Researcher: The target is molybdopterin-guanine dinucleotide biosynthesis protein B from Syntrophomonadaceae.

Target sequence: MVPAISFVGHHNSGKTTLLVKVIRHLTLWNIRTAVIKHSQHGFDLPVEKDSERFYQAGSGLVYASSPKMSLRYRRERIERNLSDIYDEVKADADLVITEGYKTGPYPKIEVVRQATGDLLPDLPNLIGRVSDRQVNDGIPCFGFDQDLEIARFIVDRFRLL

Starting minibinder: SDEERELIDALAREMARNLDAVDYLGDDFFLRVAERSARTRAEEASSDPAVQARILRRLRGVVARRIRERKARQ

Modelled complex:
Amino acid sequence: MVPAISFVGHHNSGKTTLLVKVIRHLTLWNIRTAVIKHSQHGFDLPVEKDSERFYQAGSGLVYASSPKMSLRYRRERIERNLSDIYDEVKADADLVITEGYKTGPYPKIEVVRQATGDLLPDLPNLIGRVSDRQVNDGIPCFGFDQDLEIARFIVDRFRLL
Amino acid sequence: SDEERELIDALAREMARNLDAVDYLGDDFFLRVAERSARTRAEEASSDPAVQARILRRLRGVVARRIRERKARQ
């Protein structure tokens, strides 16, 4: 079973910037990651891309292929649940990371800035925090400049090495 | 074979470069990362277990040499 971890927090808490840094460390260490990002508001689609035009014209599936990258636009009748997405991506990963899914089943790292609001209430399976101030509640807490330490924490927690 | 030896030599050079990229790590964690890199690369390079084992042995030699070099710098 491929381990999974969620990074959760308020909009503008810096989750994405931090997670990019963490992924860079894991990649350098030959730990393959798959990322599942939740967007409640849908996606901005670039109007200049041919793939978007096919999708906007009504195609249910557009598969764009290139030598080093592929992308897929898929029209969903019902939003896919997290477990189905996990099953699809786990074959390509040593670790699955979600950005969001705060009510989901995976161990969570909460990313919080004092300026963006209070701690999220009632987070199930909270194993760590990234914060611009100390939080003294027995949960490991990291600063935003400790992306290396966060990556090592994840490696140790899930025995990825 | 000469073809296998050339492959193994190329992979050894690749491993040395990859170890340069993670040389900033402390010794214990460096070893864990380096060992994973050696195992993963040997598995990727061939489906034949005997070839995998020969590649892994060579890549572990590269790691061991880097460990000695790091100790000499301390």

Modeller: All structures and binding outcomes here are computed predictions, and none comes from an assay.

Researcher: The first trial is Y24F+G26D+E43R. Binder Y24 hydrogen-bonds to target W29 and touches L148, while binder G26 and E43 have no steady partner. What happens?

Modeller: It is a predicted gain and becomes the best design so far. In the binder's loop, F24 gives up the hydrogen bond but keeps target L148, and D26 forms a salt bridge with target R152. Binder R43 makes no lasting contact. The new charge pair may explain the gain, though no mutation is isolated.

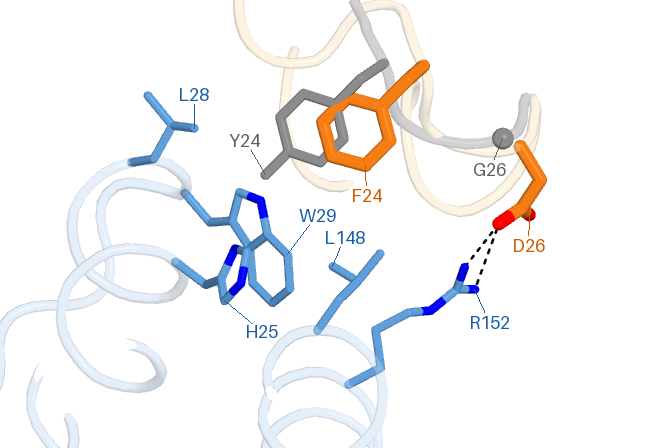
Y24F+G26D near target W29, L148 and R152, with old side chains gray, new ones orange and target residues blue. Dashes in these pictures mark polar contacts in a single prediction; some don't hold up in repeat predictions, and the text doesn't count them.

Researcher: On that design, what about D26F+R36E? Binder D26 pairs with target R152. Binder R36, in helix 2, hydrogen-bonds to the target backbone at N30 and L160, touches N30, I31 and L161, and pairs with D94.

Modeller: The predicted loss is large. The binder cannot be placed reliably, so its new contacts are unknown. Both salt bridges are presumably gone, and glutamate may repel target D94.

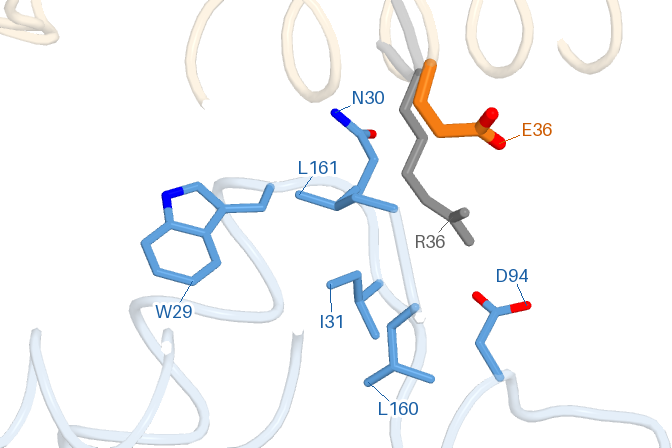
R36E overlaid on the earlier pose, near target N30, D94 and L160.

Researcher: And V22L+F29E+E69R? Binder V22, in helix 1, touches target L28. Binder F29, in helix 2, rests against target W29, R152, V155 and L161, while binder E69, in helix 3, has no regular contact.

Modeller: That scores far below the best design so far, with no dependable arrangement of the chains. A carboxylate among the ring's largely nonpolar neighbours is the likeliest problem.

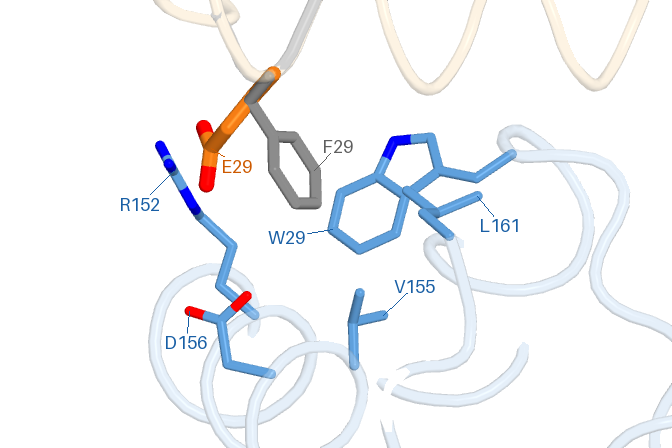
F29E overlaid on the earlier pose, near target W29, R152 and V155.

Researcher: What about F29E+V33I? Both original residues sit in helix 2 and touch target W29.

Modeller: It is predicted to bind much more weakly, and the binding mode is uncertain. Sharing F29E with the previous trial strengthens the suspicion that burying a charge here is costly.

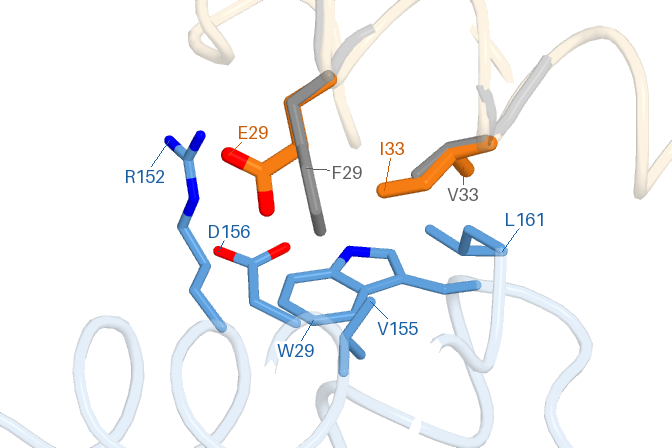
F29E+V33I on the earlier pose, beside target W29, V155 and L161.

Researcher: How does V22Q+D26N fare? The valine touches target L28, and the aspartate pairs with target R152.

Modeller: It brings a large predicted loss. Binder Q22 hydrogen-bonds to target W29, while binder N26 only grazes target R152. Asparagine has roughly aspartate's shape without its charge, and the new hydrogen bond apparently cannot replace the salt bridge and nonpolar contact.

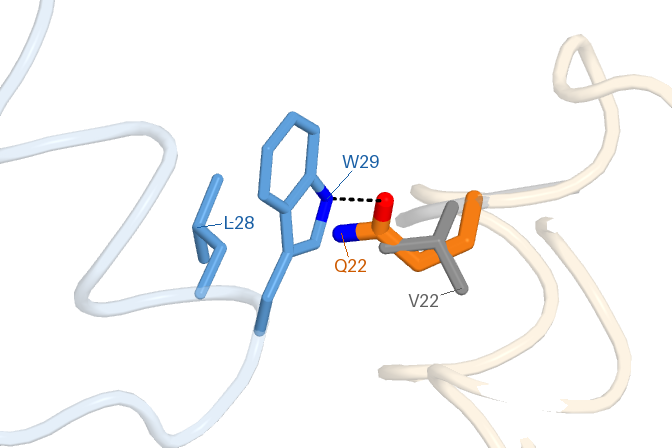
V22Q beside target L28 and W29.

Researcher: Next is A21M+F29L+R36L. Binder A21, in helix 1, touches target L28. The phenylalanine covers the patch around target W29, and the arginine links target D94 with the nearby backbone.

Modeller: This is predicted to destabilize the complex greatly. The methionine still touches target L28. Binder L29 keeps target W29 and R152 but loses V155 and L161, and binder L36 merely leans on target N30 and L161. Reduced coverage and lost polar bonds probably both matter.

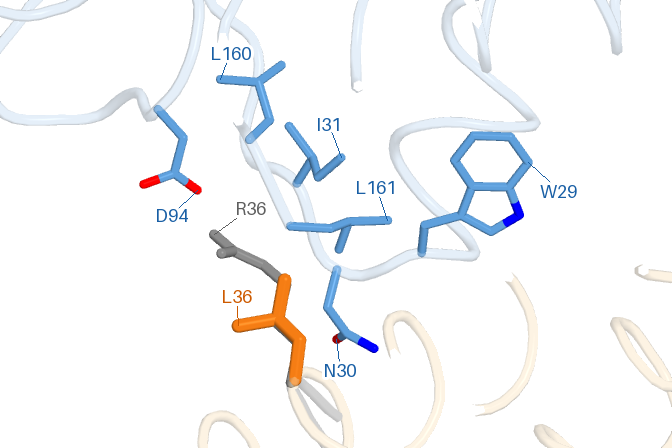
R36L among target N30, D94, L160 and L161.

Researcher: What of L25Y+F29M? In the loop, binder L25 brushes target W29 and L148, while binder F29 spans target W29, R152, V155 and L161.

Modeller: The pair scores far below the best design so far and gives no trustworthy placement. Flexible methionine may be a poor substitute for a flat ring, or tyrosine may crowd the loop.

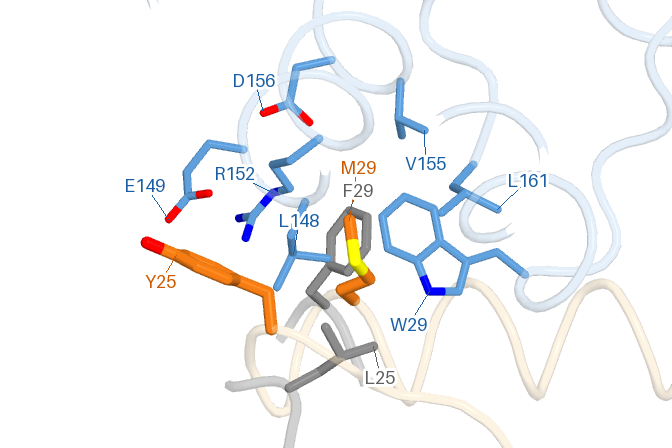
L25Y+F29M near target W29, L148, R152 and V155.

Researcher: And D26F+R32L? Binder D26 pairs with target R152. Binder R32, in helix 2, pairs with target D156 and touches L161.

Modeller: Predicted binding is much weaker. Binder F26 hardly reaches target R152, and binder L32 retains only target L161. Nonpolar side chains seem unable to make up for the salt bridges, though the cost of each is not separated.

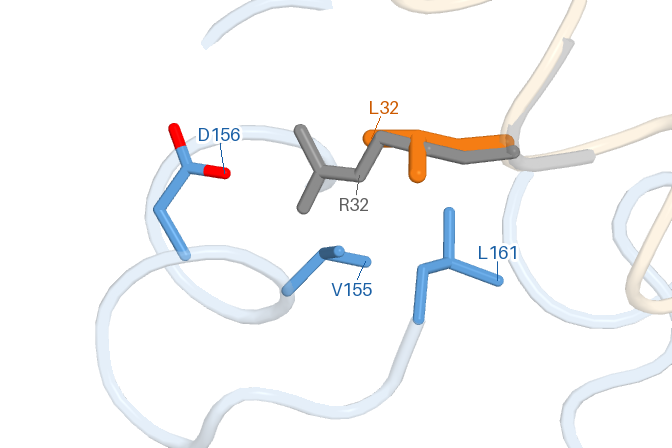
R32L beside target V155, D156 and L161.

Researcher: What does F29S+R36Q do? It replaces the ring against target W29 and the arginine paired with target D94.

Modeller: The result is a large predicted loss, leaving the binder's position unresolved. Serine is probably too small to cover the nonpolar patch, and glutamine can donate hydrogen bonds but offers target D94 no positive charge.

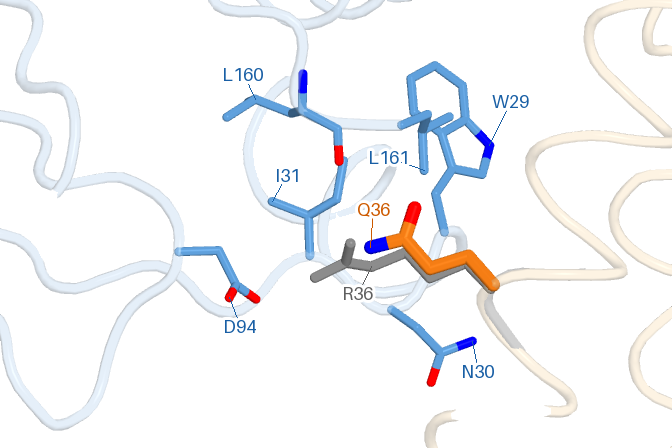
R36Q superimposed on the earlier pose, near target N30, D94 and L160.

Researcher: How about R32Y+R36I? These arginines pair with target D156 and D94 respectively, and both touch target L161.

Modeller: It is predicted to destabilize the complex severely, and no reliable contacts can be read. Neither replacement is charged, so the target's aspartates likely lose their partners.

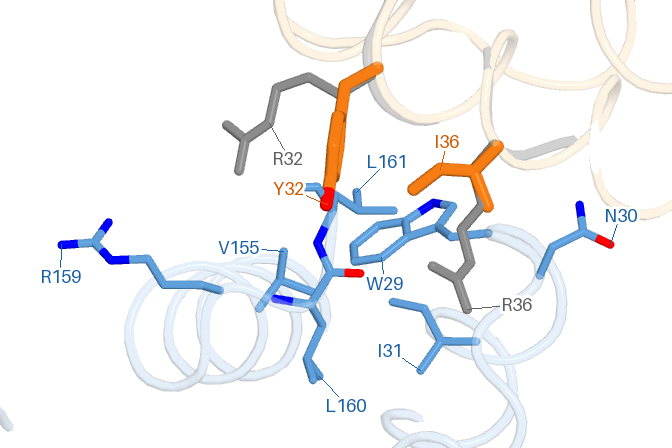
R32Y+R36I on the earlier pose, near target N30, V155 and L161.

Researcher: Then D26E+R32W+R36K, where the original residues form salt bridges with target R152, D156 and D94 respectively?

Modeller: That falls far below the best design so far, without a settled binding mode. Glutamate and lysine preserve charge but alter reach and hydrogen bonding, which may matter. The bulky tryptophan could equally be responsible.

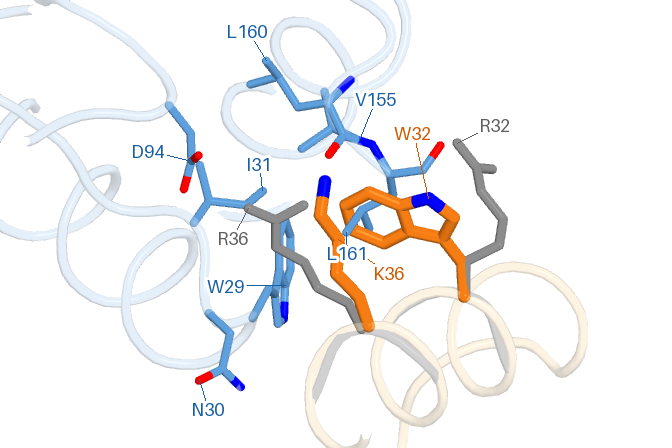
R32W+R36K overlaid on the earlier pose, near target D94, V155 and L161.

Researcher: What about V33T+R36K? Binder V33 touches target W29, and binder R36 engages target N30, I31, D94, L160 and L161.

Modeller: There is a large predicted loss. Threonine still touches target W29. Lysine keeps the salt bridge to target D94 and contact with N30 and L161, but loses I31 and the backbone hydrogen bonds. This suggests that arginine's branched, hydrogen-donating tip matters beyond its charge, although threonine's polarity may also cost something.

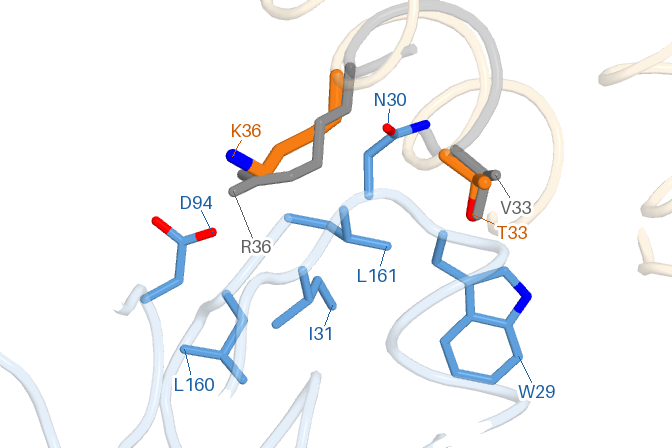
V33T+R36K beside target W29, N30 and D94.

Researcher: And F29W+V33W+R36T? Binder F29 and V33 both meet target W29, while binder R36 holds target D94 and the backbone of N30 and L160.

Modeller: This variant is predicted to bind far more weakly, with no credible placement. The added tryptophans may overfill the space, and threonine is probably too short to reach arginine's partners.

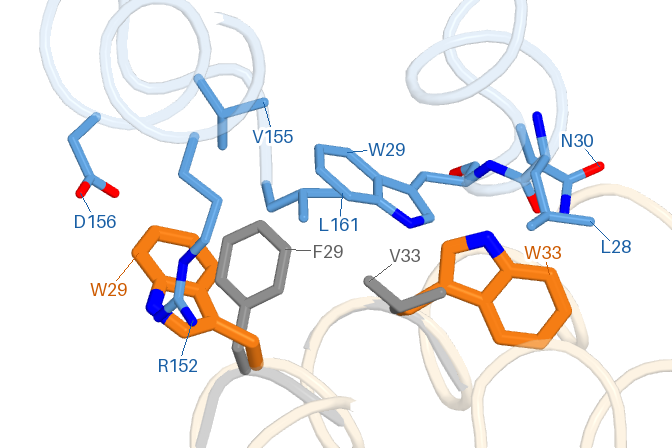
F29W+V33W on the earlier pose, around the target's W29, V155 and L161.

Researcher: Next comes A21K+L25V+V33L. Binder A21 touches target L28, binder L25 skims target W29 and L148, and binder V33 rests on target W29.

Modeller: It scores far below the best design so far. The lysine keeps target L28, binder V25 has no steady contact, and binder L33 touches target W29 and L161. Meanwhile, binder R36 stops nestling against target N30 and I31. The larger residue at 33 may displace that arginine, one helical turn away.

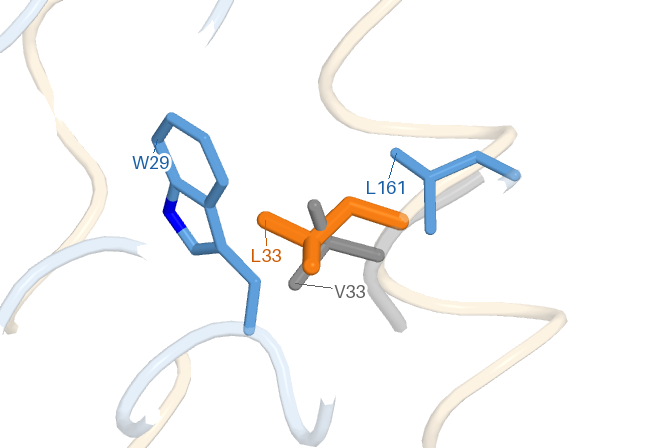
V33L beside target W29 and L161.

Researcher: What happens with A16R+R41Y? Neither binder A16, in helix 1, nor R41, in helix 2, consistently touches the target.

Modeller: It is predicted to bind more tightly, and both mutations carry forward. Binder R16 has no steady partner, and Y41 just brushes target N30. Elsewhere, binder N18 gains a hydrogen bond to the backbone of target L28. A small shift in seating may be involved, since the mutated residues' own contacts explain little.

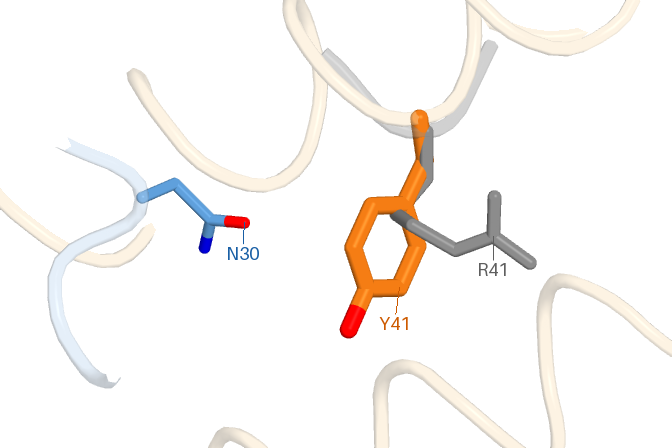
R41Y beside target N30.

Researcher: From there, how does F29L+S37E+T40N do? Binder F29 covers the patch around target W29. Further along helix 2, S37 hydrogen-bonds to target N30, and binder T40 lies against that same asparagine.

Modeller: The predicted loss is large, and the arrangement is too uncertain to give contacts. Leucine may again cover too little, while the other mutations could disturb the fit around target N30.

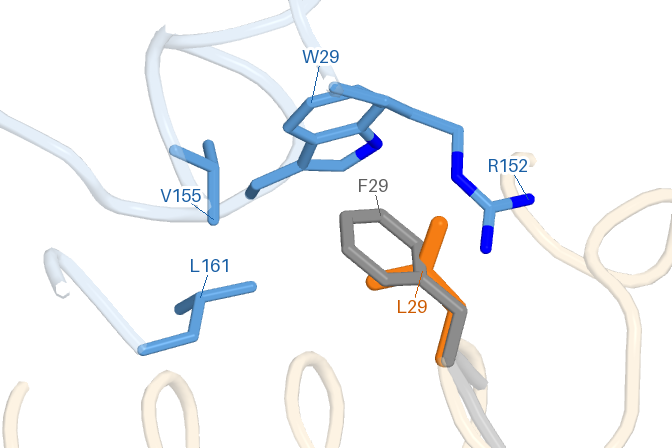
F29L overlaid on the earlier pose, near target W29, R152, V155 and L161.

Researcher: And T40V+R57E? Binder T40 touches target N30, while binder R57, in helix 3, has no stable contact.

Modeller: This is predicted to stabilize the complex and becomes the best design so far. Binder V40 still touches target N30, binder E57 finds no steady partner, and binder N18 adds a hydrogen bond to target N30. Exchanging threonine's hydroxyl for a methyl may help that asparagine settle, but the charge reversal could contribute too.

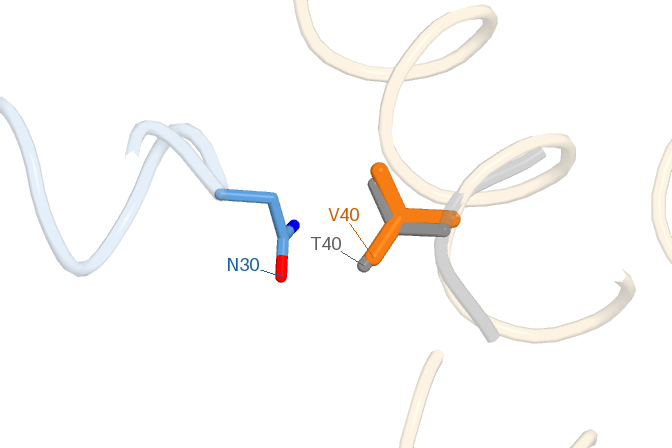
T40V beside target N30.

Researcher: What about L25F+V33L? In this design, both original residues lie against target W29.

Modeller: It scores below the best design so far and is not kept. Both replacements retain target W29, with phenylalanine adding target L148 and leucine adding target L161. However, binder N18 loses its hydrogen bond to target N30. Extra bulk may shift the binder enough to outweigh the added contact.

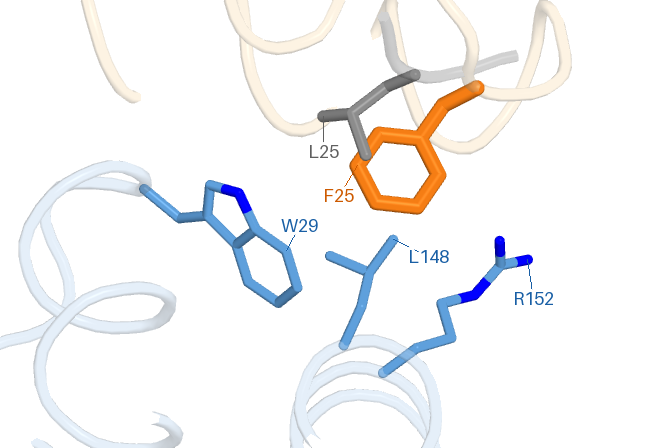
L25F near target W29, L148 and R152.

Researcher: Which design is best overall?

Modeller: The one carrying A16R+Y24F+G26D+T40V+R41Y+E43R+R57E. It scores far above the starting design, and its interface is predicted with confidence.

Final sequence: SDEERELIDALAREMRRNLDAVDFLDDDFFLRVAERSARVYAREASSDPAVQARILERLRGVVARRIRERKARQ

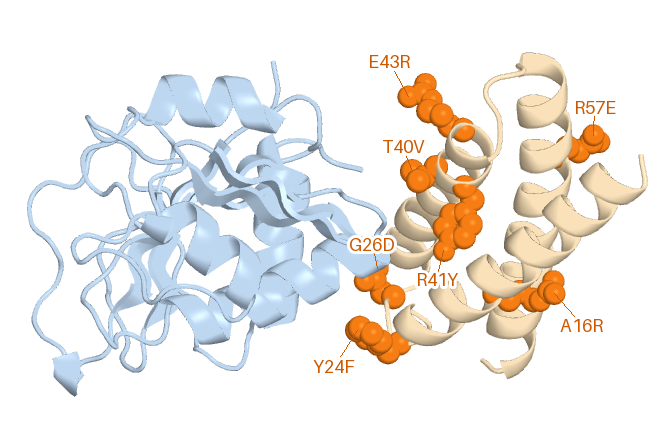
The final complex, with the target pale blue, the binder pale orange and side chains that differ from the start as orange spheres.

Researcher: What does this target want from a binder?

Modeller: The predictions favor a closely fitted nonpolar centre around target W29. Binder F29 spans that residue and target R152, V155 and L161. Binder L25 and V33 supply modestly sized side chains against the tryptophan, and binder F24 covers target L148.

Around that centre, they favor matched charges: binder D26 with target R152, binder R32 with target D156, and binder R36 with target D94. Arginine seems especially suited to position 36 because it also hydrogen-bonds to the backbone of the target's loops. Target N30 takes hydrogen bonds from binder N18 and S37, with binder V40 alongside.

Because mutations come in groups, preferences at single positions remain inferences. The predictions argue against replacing binder F29 or R36, even with similar residues, against removing the charges at 26 and 32, and against adding bulk at 25 and 33. They favor keeping the centre intact and adjusting its edges.